Client: How does a small helical protein grip a surface where greasy side chains lie among charged and polar groups? Covering the first sort is favorable, but the others need partners to replace the water they lose. My target is a LytR/AlgR family response regulator transcription factor from Allobaculum.

Its sequence is: MPNILILEDEKIYAQEITRMVLDVFPSANLMIYPCVPSTLPIIPDLAILDIELEGSKDGIQFMHEYGKQIPAILFYSVCFTRIKESFGINVLGFVEKGEDDSVLKEKLLQAKQILVGIPVVWLQDQNKRSIPVRTDLLCSCHRIDRVIWFTDLQGRELRTKTGKLDSSQPWFEEHFVWINQGEAVNIHQIQSIEKDCITLRNGKKVYISRRYRLRFETEVNR

My starting minibinder, 64 residues long, is: MTPEELREELEAEVEAIERGEAVYDPRLDELISIAIELGDTDLVVRLGSRVAIALRNQAEAEGR

Modelled complex:
Amino acid sequence: MPNILILEDEKIYAQEITRMVLDVFPSANLMIYPCVPSTLPIIPDLAILDIELEGSKDGIQFMHEYGKQIPAILFYSVCFTRIKESFGINVLGFVEKGEDDSVLKEKLLQAKQILVGIPVVWLQDQNKRSIPVRTDLLCSCHRIDRVIWFTDLQGRELRTKTGKLDSSQPWFEEHFVWINQGEAVNIHQIQSIEKDCITLRNGKKVYISRRYRLRFETEVNR
Amino acid sequence: MTPEELREELEAEVEAIERGEAVYDPRLDELISIAIELGDTDLVVRLGSRVAIALRNQAEAEGR
Repeated sequence: MPNILILEDEKIYAQEITRMVLDVFPSANLMIYPCVPSTLPIIPDLAILDIELEGSKDGIQFMHEYGKQIPAILFYSVCFTRIKESFGINVLGFVEKGEDDSVLKEKLLQAKQILVGIPVVWLQDQNKRSIPVRTDLLCSCHRIDRVIWFTDLQGRELRTKTGKLDSSQPWFEEHFVWINQGEAVNIHQIQSIEKDCITLRNGKKVYISRRYRLRFETEVNR
Repeated sequence: MTPEELREELEAEVEAIERGEAVYDPRLDELISIAIELGDTDLVVRLGSRVAIALRNQAEAEGR
């Protein structure tokens, strides 16, 4: 069930985008705003952005701020003269408003293919509800009594439902590196490293033990 | 340059990037700007979307 953000200040276009999105993603959770919100409740899997929006930020500024965290980004706008500004990491393209519906739907199908390739894990939140979580948004974890507690990019604490991760979980082995006996970090979520202190993109600080230093440096540099 | 020459050169540059034989460079940027000045909306949007996808594919290949 993908989380899909729509930034569009004209209600008629927002309704048309919604219809086409639900045709491709019938179970999608939609977040629809006329302007860039001050905070996002959930980091979306797909963002559909108008370039010109109400408020102080436009769709290009939103893409630069959040684009690395959103695996699929589409621009849907009349402002084709700014198309060179729309190029960015994770951007699939630009669709002109007023085109035939098949044009946006084709791009939505491309986004769907990308999203199918991102591993999702079911974790328990603090209320013991089982929720699907994109694994690329997990920043760190710590192991307590065979239970793995993850902290995600938004600072949520999420635990494994059973006692441990299955060793056949390639997403964990590929992206997480142990930094001490009980903690591991997602190498793609490291913001900075100062001596033995790692600052993660969610602001959390974790510490590399002396015994793990060489192993960590080997894994991060490979 | 003529509109036909613009289209041919722009298509060739986009195809080269799609094949991984080129990168987004100043010539491609200039050709897109010329297409925008001519008001050729279909060319700008159609090829711009192909450029966006090609750049994404190159970044993914380099990030592995």

Consultant: All the structures and effects here come from comparing computed models of the complex, and none is measured. Each variant is judged against the parent, meaning the best design so far, and a mutation is carried forward only if it improves on that parent. Your starting design has no reliable placement on the target, so its contacts are unknown.

Client: What's the likely effect of V45H, in the binder's third helix?

Consultant: Likely a loss in binding. The variant has no dependable placement either. Histidine is larger and more polar than valine, which may not suit this position.

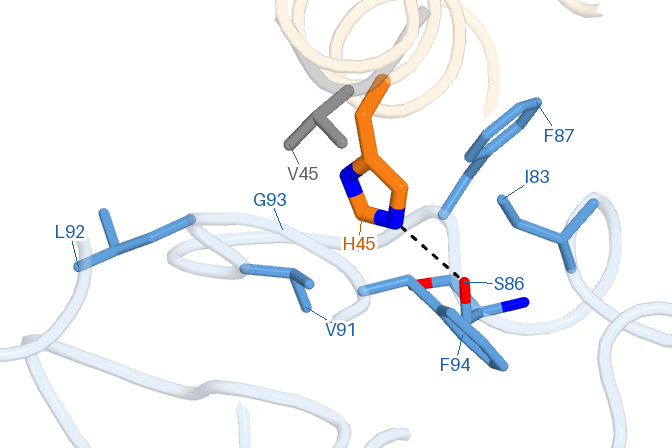
V45H, with the old binder laid onto the new pose, shows the old side chain in gray, the new one in orange and target residues including Ile83, Phe87 and Phe94 in blue. The close-ups each come from a single predicted structure, whose polar contacts are dashed; the text counts only contacts that most of the models share.

Client: Is I36K, in the second helix, likely to hurt the interaction?

Consultant: Yes, it is predicted to hurt. The docking stays uncertain, so I can only suggest that a charged lysine is a poor substitute for a hydrophobic side chain here.

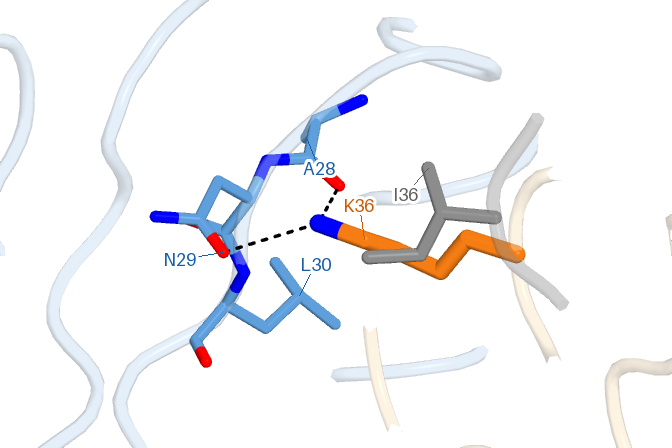
I36K is shown with target Ala28, Asn29 and Leu30, the old binder laid onto the new pose.

Client: How does A52L, in the third helix, affect recognition of the target?

Consultant: Predicted recognition looks essentially the same. The extra hydrophobic bulk does not settle the binder into a position, and the parent keeps its alanine.

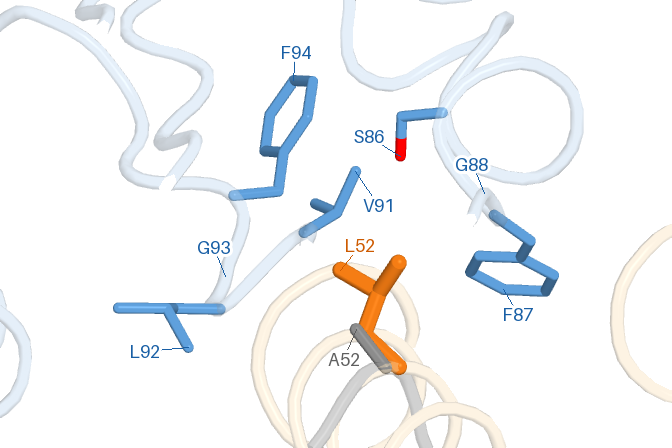
A52L is shown with target residues including Phe87, Val91 and Phe94.

Client: Does binding rise after S33A, in the second helix?

Consultant: No, it is predicted to fall. The mutation removes only a hydroxyl, which hints that this group is useful, although the model is too uncertain to identify a partner.

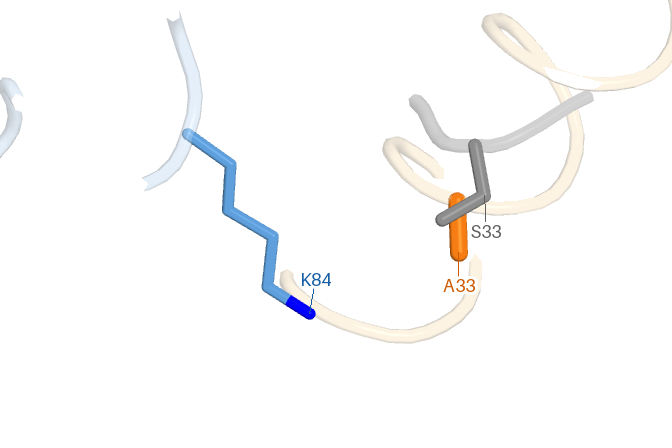
S33A is shown with target Lys84.

Client: After D29E, a turn earlier in that helix, does binding go down?

Consultant: Yes, computed binding goes down. The charge is unchanged, so the longer reach or added flexibility may matter, but there are no trustworthy contacts to check that against.

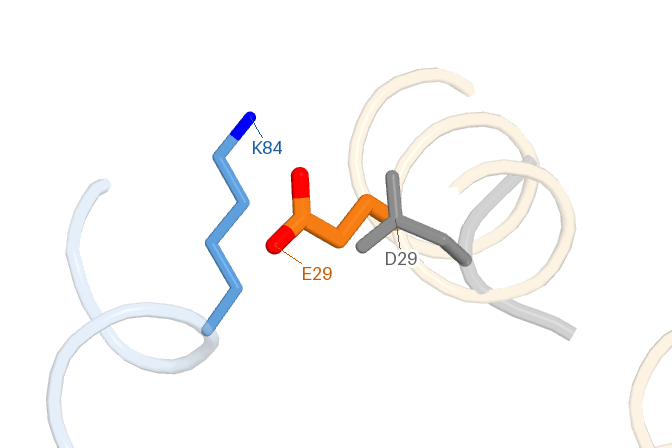
D29E is shown with target Lys84.

Client: Does I36L leave affinity intact?

Consultant: No, predicted affinity drops, and the placement remains unresolved. Leucine is about as large and greasy as isoleucine but branches differently, so shape may count at binder position 36.

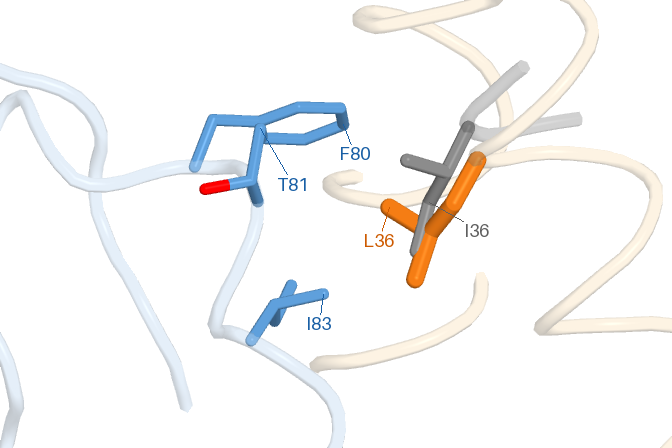
I36L is shown with target Phe80, Thr81 and Ile83.

Client: What should I expect from S33W, which swaps the small serine for a large aromatic ring?

Consultant: Likely weaker binding, again without a clear arrangement on the target. Both alanine and tryptophan fare worse, so the missing hydroxyl is a more plausible shared cause than size.

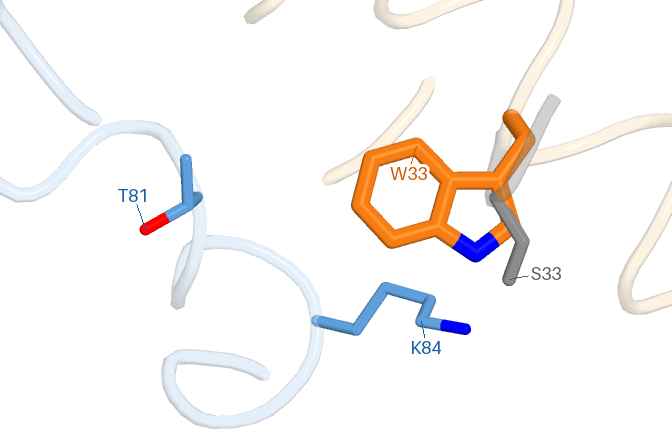
S33W is shown with target Thr81 and Lys84.

Client: Would D29H harm the interaction?

Consultant: Yes, it likely would. No reliable contacts explain it, but together with the glutamate result it suggests a preference for a short acidic side chain at binder position 29.

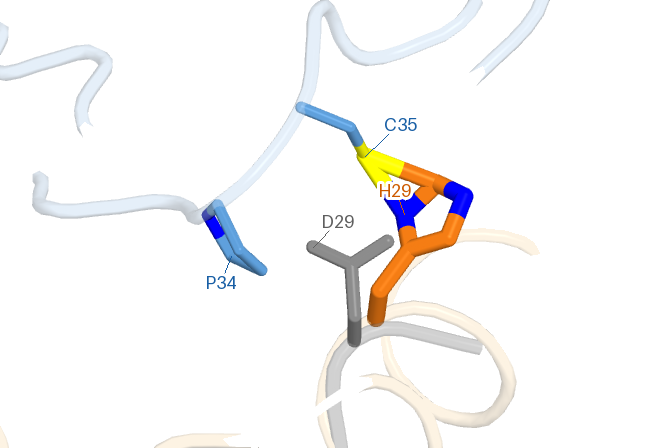
D29H is shown with target Pro34 and Cys35, the old binder laid onto the new pose.

Client: What does A52G, which removes a methyl group from the third helix, do to recognition?

Consultant: Modelled recognition is about the same. This variant can be placed, with its glycine just grazing target Gly88, Ile89, Asn90 and Val91. Such light contact presumably adds little, and the parent keeps Ala52.

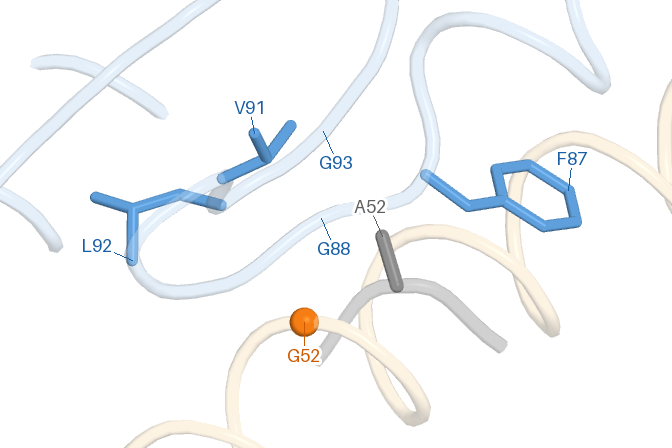
A52G is shown with target residues including Phe87, Gly88 and Val91.

Client: Tell me whether binding rises after V45I.

Consultant: No, it stays flat in the prediction, and the docking is uncertain. Isoleucine keeps the branched, hydrophobic character of valine, which may be why it is tolerated where histidine is not. The binder retains Val45.

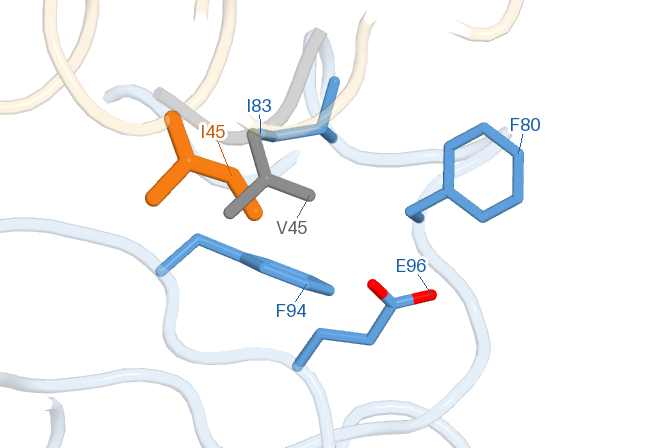
V45I is shown with target Phe80, Ile83, Phe94 and Glu96.

Client: Does binding go down with V51L, also in the third helix?

Consultant: Yes, it is expected to go down. The longer side chain might fit less well against the target or within the binder itself, but without a settled complex I cannot tell.

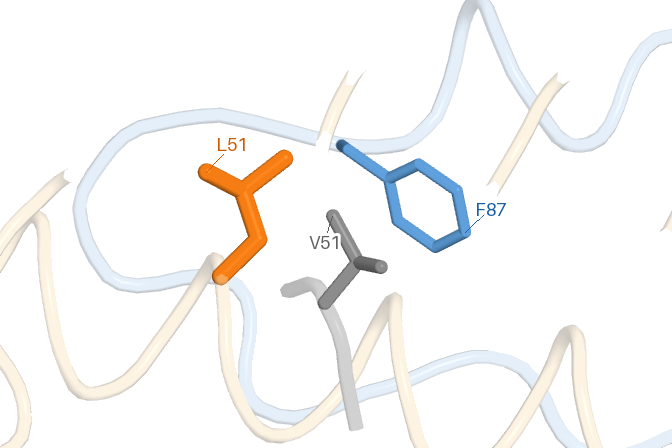
V51L is shown with target Phe87.

Client: Is affinity preserved with A52K?

Consultant: No, computed affinity drops, and no convincing placement emerges. Since binder position 52 tolerates both leucine and glycine, the charge is a likelier cause than the change in size.

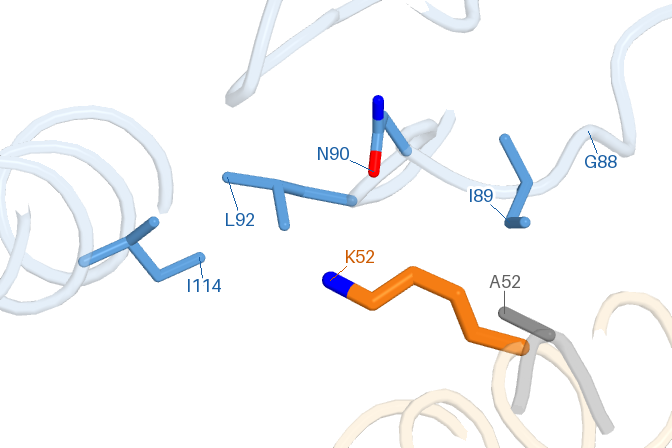
A52K is shown with target residues including Ile89, Leu92 and Ile114, the old binder laid onto the new pose.

Client: What's the likely effect of S49N, in the third helix?

Consultant: A large predicted gain in binding. The binder now takes a well-defined position, with its Asn49 hydrogen bonded to the backbone of target Phe94, in a strand. An asparagine amide reaches farther than a serine hydroxyl and can both donate and accept hydrogen bonds. It plausibly satisfies a backbone group that would otherwise be covered without a partner, and so fixes the helix in place. This variant becomes the parent.

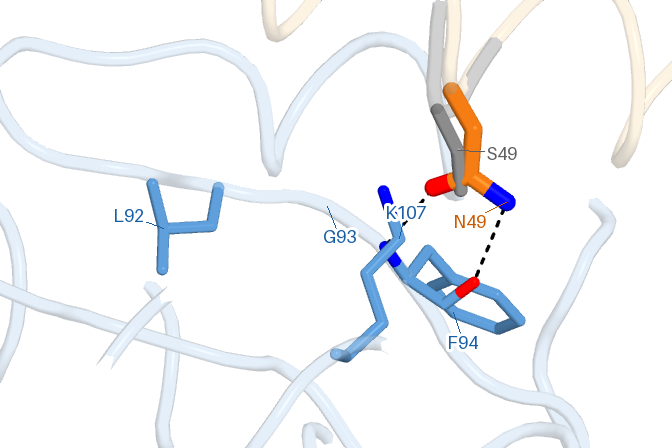
S49N is shown with target Leu92, Gly93, Phe94 and Lys107.

Client: N49Y replaces the residue that bonds to the target's Phe94 backbone. Is it likely to hurt?

Consultant: Yes, it is predicted to hurt badly, and the defined placement disappears. Tyrosine can form hydrogen bonds too, but its hydroxyl sits beyond a bulky ring, probably too far out to serve the same partner.

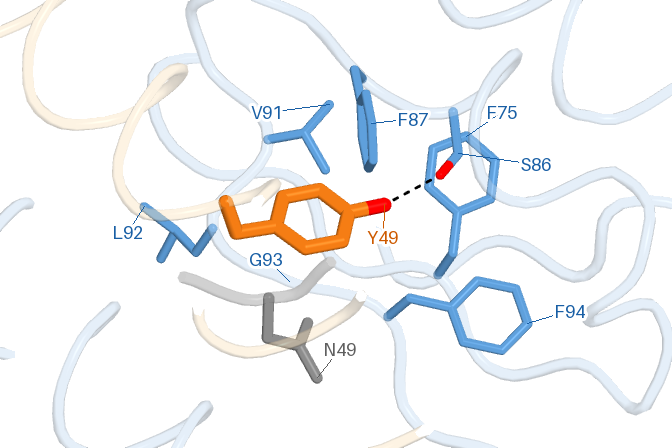
N49Y is shown with target residues including Phe75, Phe87 and Phe94.

Client: How does recognition respond to N49K, at that same backbone contact?

Consultant: Predicted recognition suffers greatly, and the docking again becomes uncertain. Lysine is long and flexible, and its charged tip cannot accept a hydrogen bond. With serine, tyrosine and lysine all far behind, the length and geometry of the amide seem to be what counts. The parent keeps Asn49.

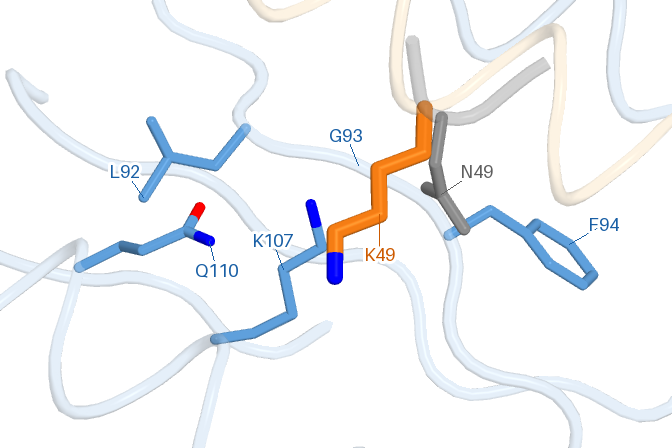
N49K is shown with target residues including Phe94, Lys107 and Gln110, the variant laid onto the parent's pose.

Client: Binder Asp42, early in the third helix, has no lasting contact with the target. Does binding rise after D42E?

Consultant: Yes, predicted binding rises. Glu42 makes no consistent contact either, so the contacts don't explain the gain. Glutamate generally favors helices more than aspartate does and might steady this one, though that is an inference. The new parent carries S49N+D42E.

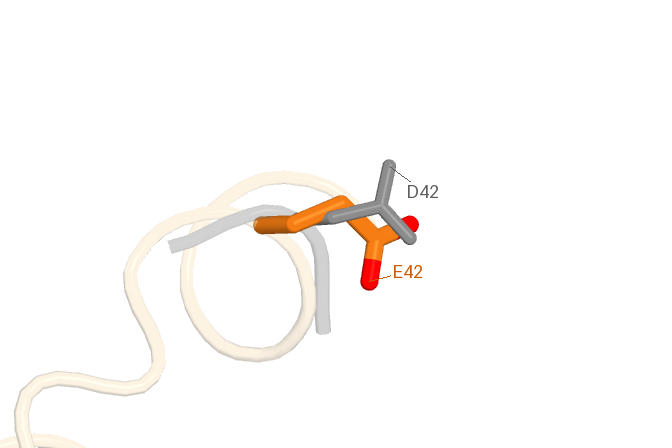
D42E is shown with no target residue near enough to be drawn.

Client: In this parent, Ile36 rests against target Thr81. After I36Y, does binding go down?

Consultant: Yes, modelled binding goes down sharply. Tyr36 still lies against Thr81, but binder Tyr24 loses its contact with target Phe87, and binder Asp29 loses both its packing and its salt bridge with target Lys84. The larger ring may shift the binder enough to open the interface elsewhere. That fits the lysine and leucine results, which also point to a need for isoleucine's compact shape. Ile36 stays.

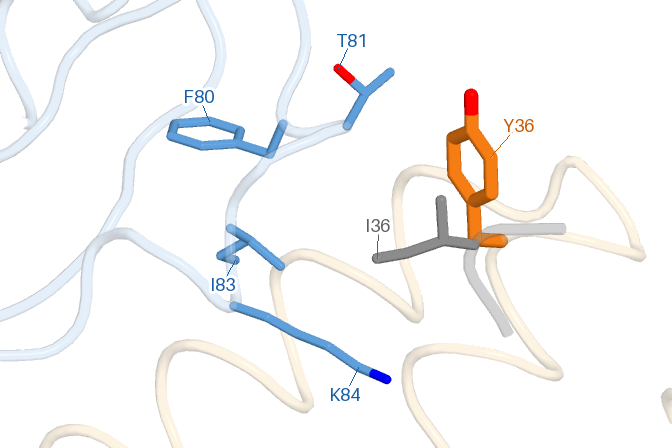
I36Y is shown with target Phe80, Thr81, Ile83 and Lys84.

Client: Binder Ser33 forms a hydrogen bond to target Lys84. Does S33E leave affinity intact?

Consultant: Yes, predicted affinity is about the same. Glu33 lies against Lys84 and forms a salt bridge with it, but binder Asp29 gives up its own bridge to that lysine. Binder Tyr24 also loses touch with target Phe87, as does binder Ala59 with target Ile89. The new pairing appears to be offset by those losses, so Ser33 stays.

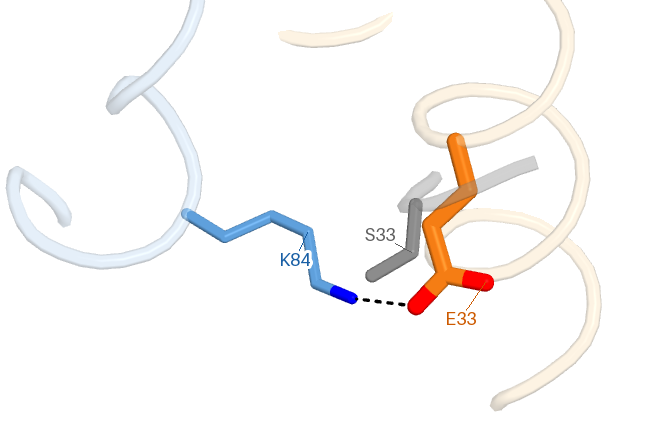
S33E is shown with target Lys84.

Client: Which design comes out best overall?

Consultant: The one carrying S49N+D42E, which has a confidently modelled interface and is predicted to bind far better than the starting design.

Its sequence is: MTPEELREELEAEVEAIERGEAVYDPRLDELISIAIELGDTELVVRLGNRVAIALRNQAEAEGR

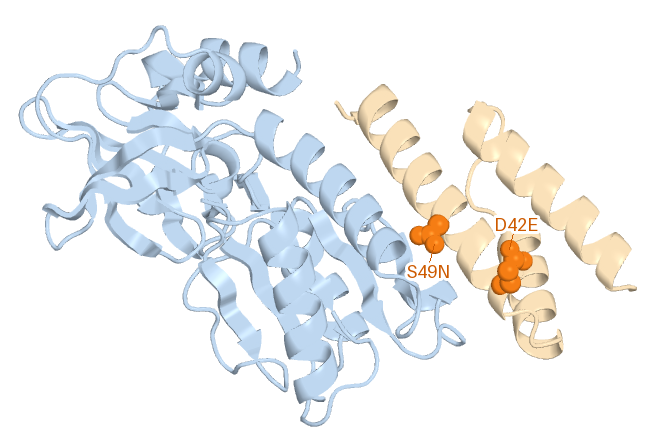
The whole final complex shows the target in pale blue, the binder in pale orange and the side chains changed by S49N+D42E as orange spheres.

Client: What does this target want from a binder?

Consultant: The predictions favor a precisely placed polar anchor within a closely fitting hydrophobic face. The anchor is binder Asn49. In the final model it bonds to the backbone of target Phe94, rests against that residue and also forms a hydrogen bond to target Lys107.

Beside it, binder Tyr24, Ile32, Val51, Ala52 and Leu55 gather around target Phe87, with Ala52 also meeting Phe94. Binder Ile36 covers target Thr81, Val44 meets target Ile83, and Val45 lies against target Phe80 and Glu96. Farther along, binder Ile53 touches target Leu92 and Ala59 touches target Ile89. Binder Arg56 forms hydrogen bonds to the target's Pro71 backbone and Asn90 while lying along its Leu92 and Ile114. Of these binder positions, only 36, 45, 51 and 52 are probed by mutation. The results favor isoleucine at 36, valine or isoleucine at 45, valine over leucine at 51, and an uncharged residue at 52.

Target Lys84 appears to want polar partners, namely aspartate at binder position 29 and serine or glutamate at 33. Away from the contacts, glutamate is favored over aspartate at 42.

The predictions argue most strongly against giving up the amide at 49 or putting a bulky ring at 36. They also disfavor histidine at 45, lysine at 52, nonpolar residues at 33, and glutamate or histidine at 29, although those lessons come from complexes with uncertain placement and deserve less weight.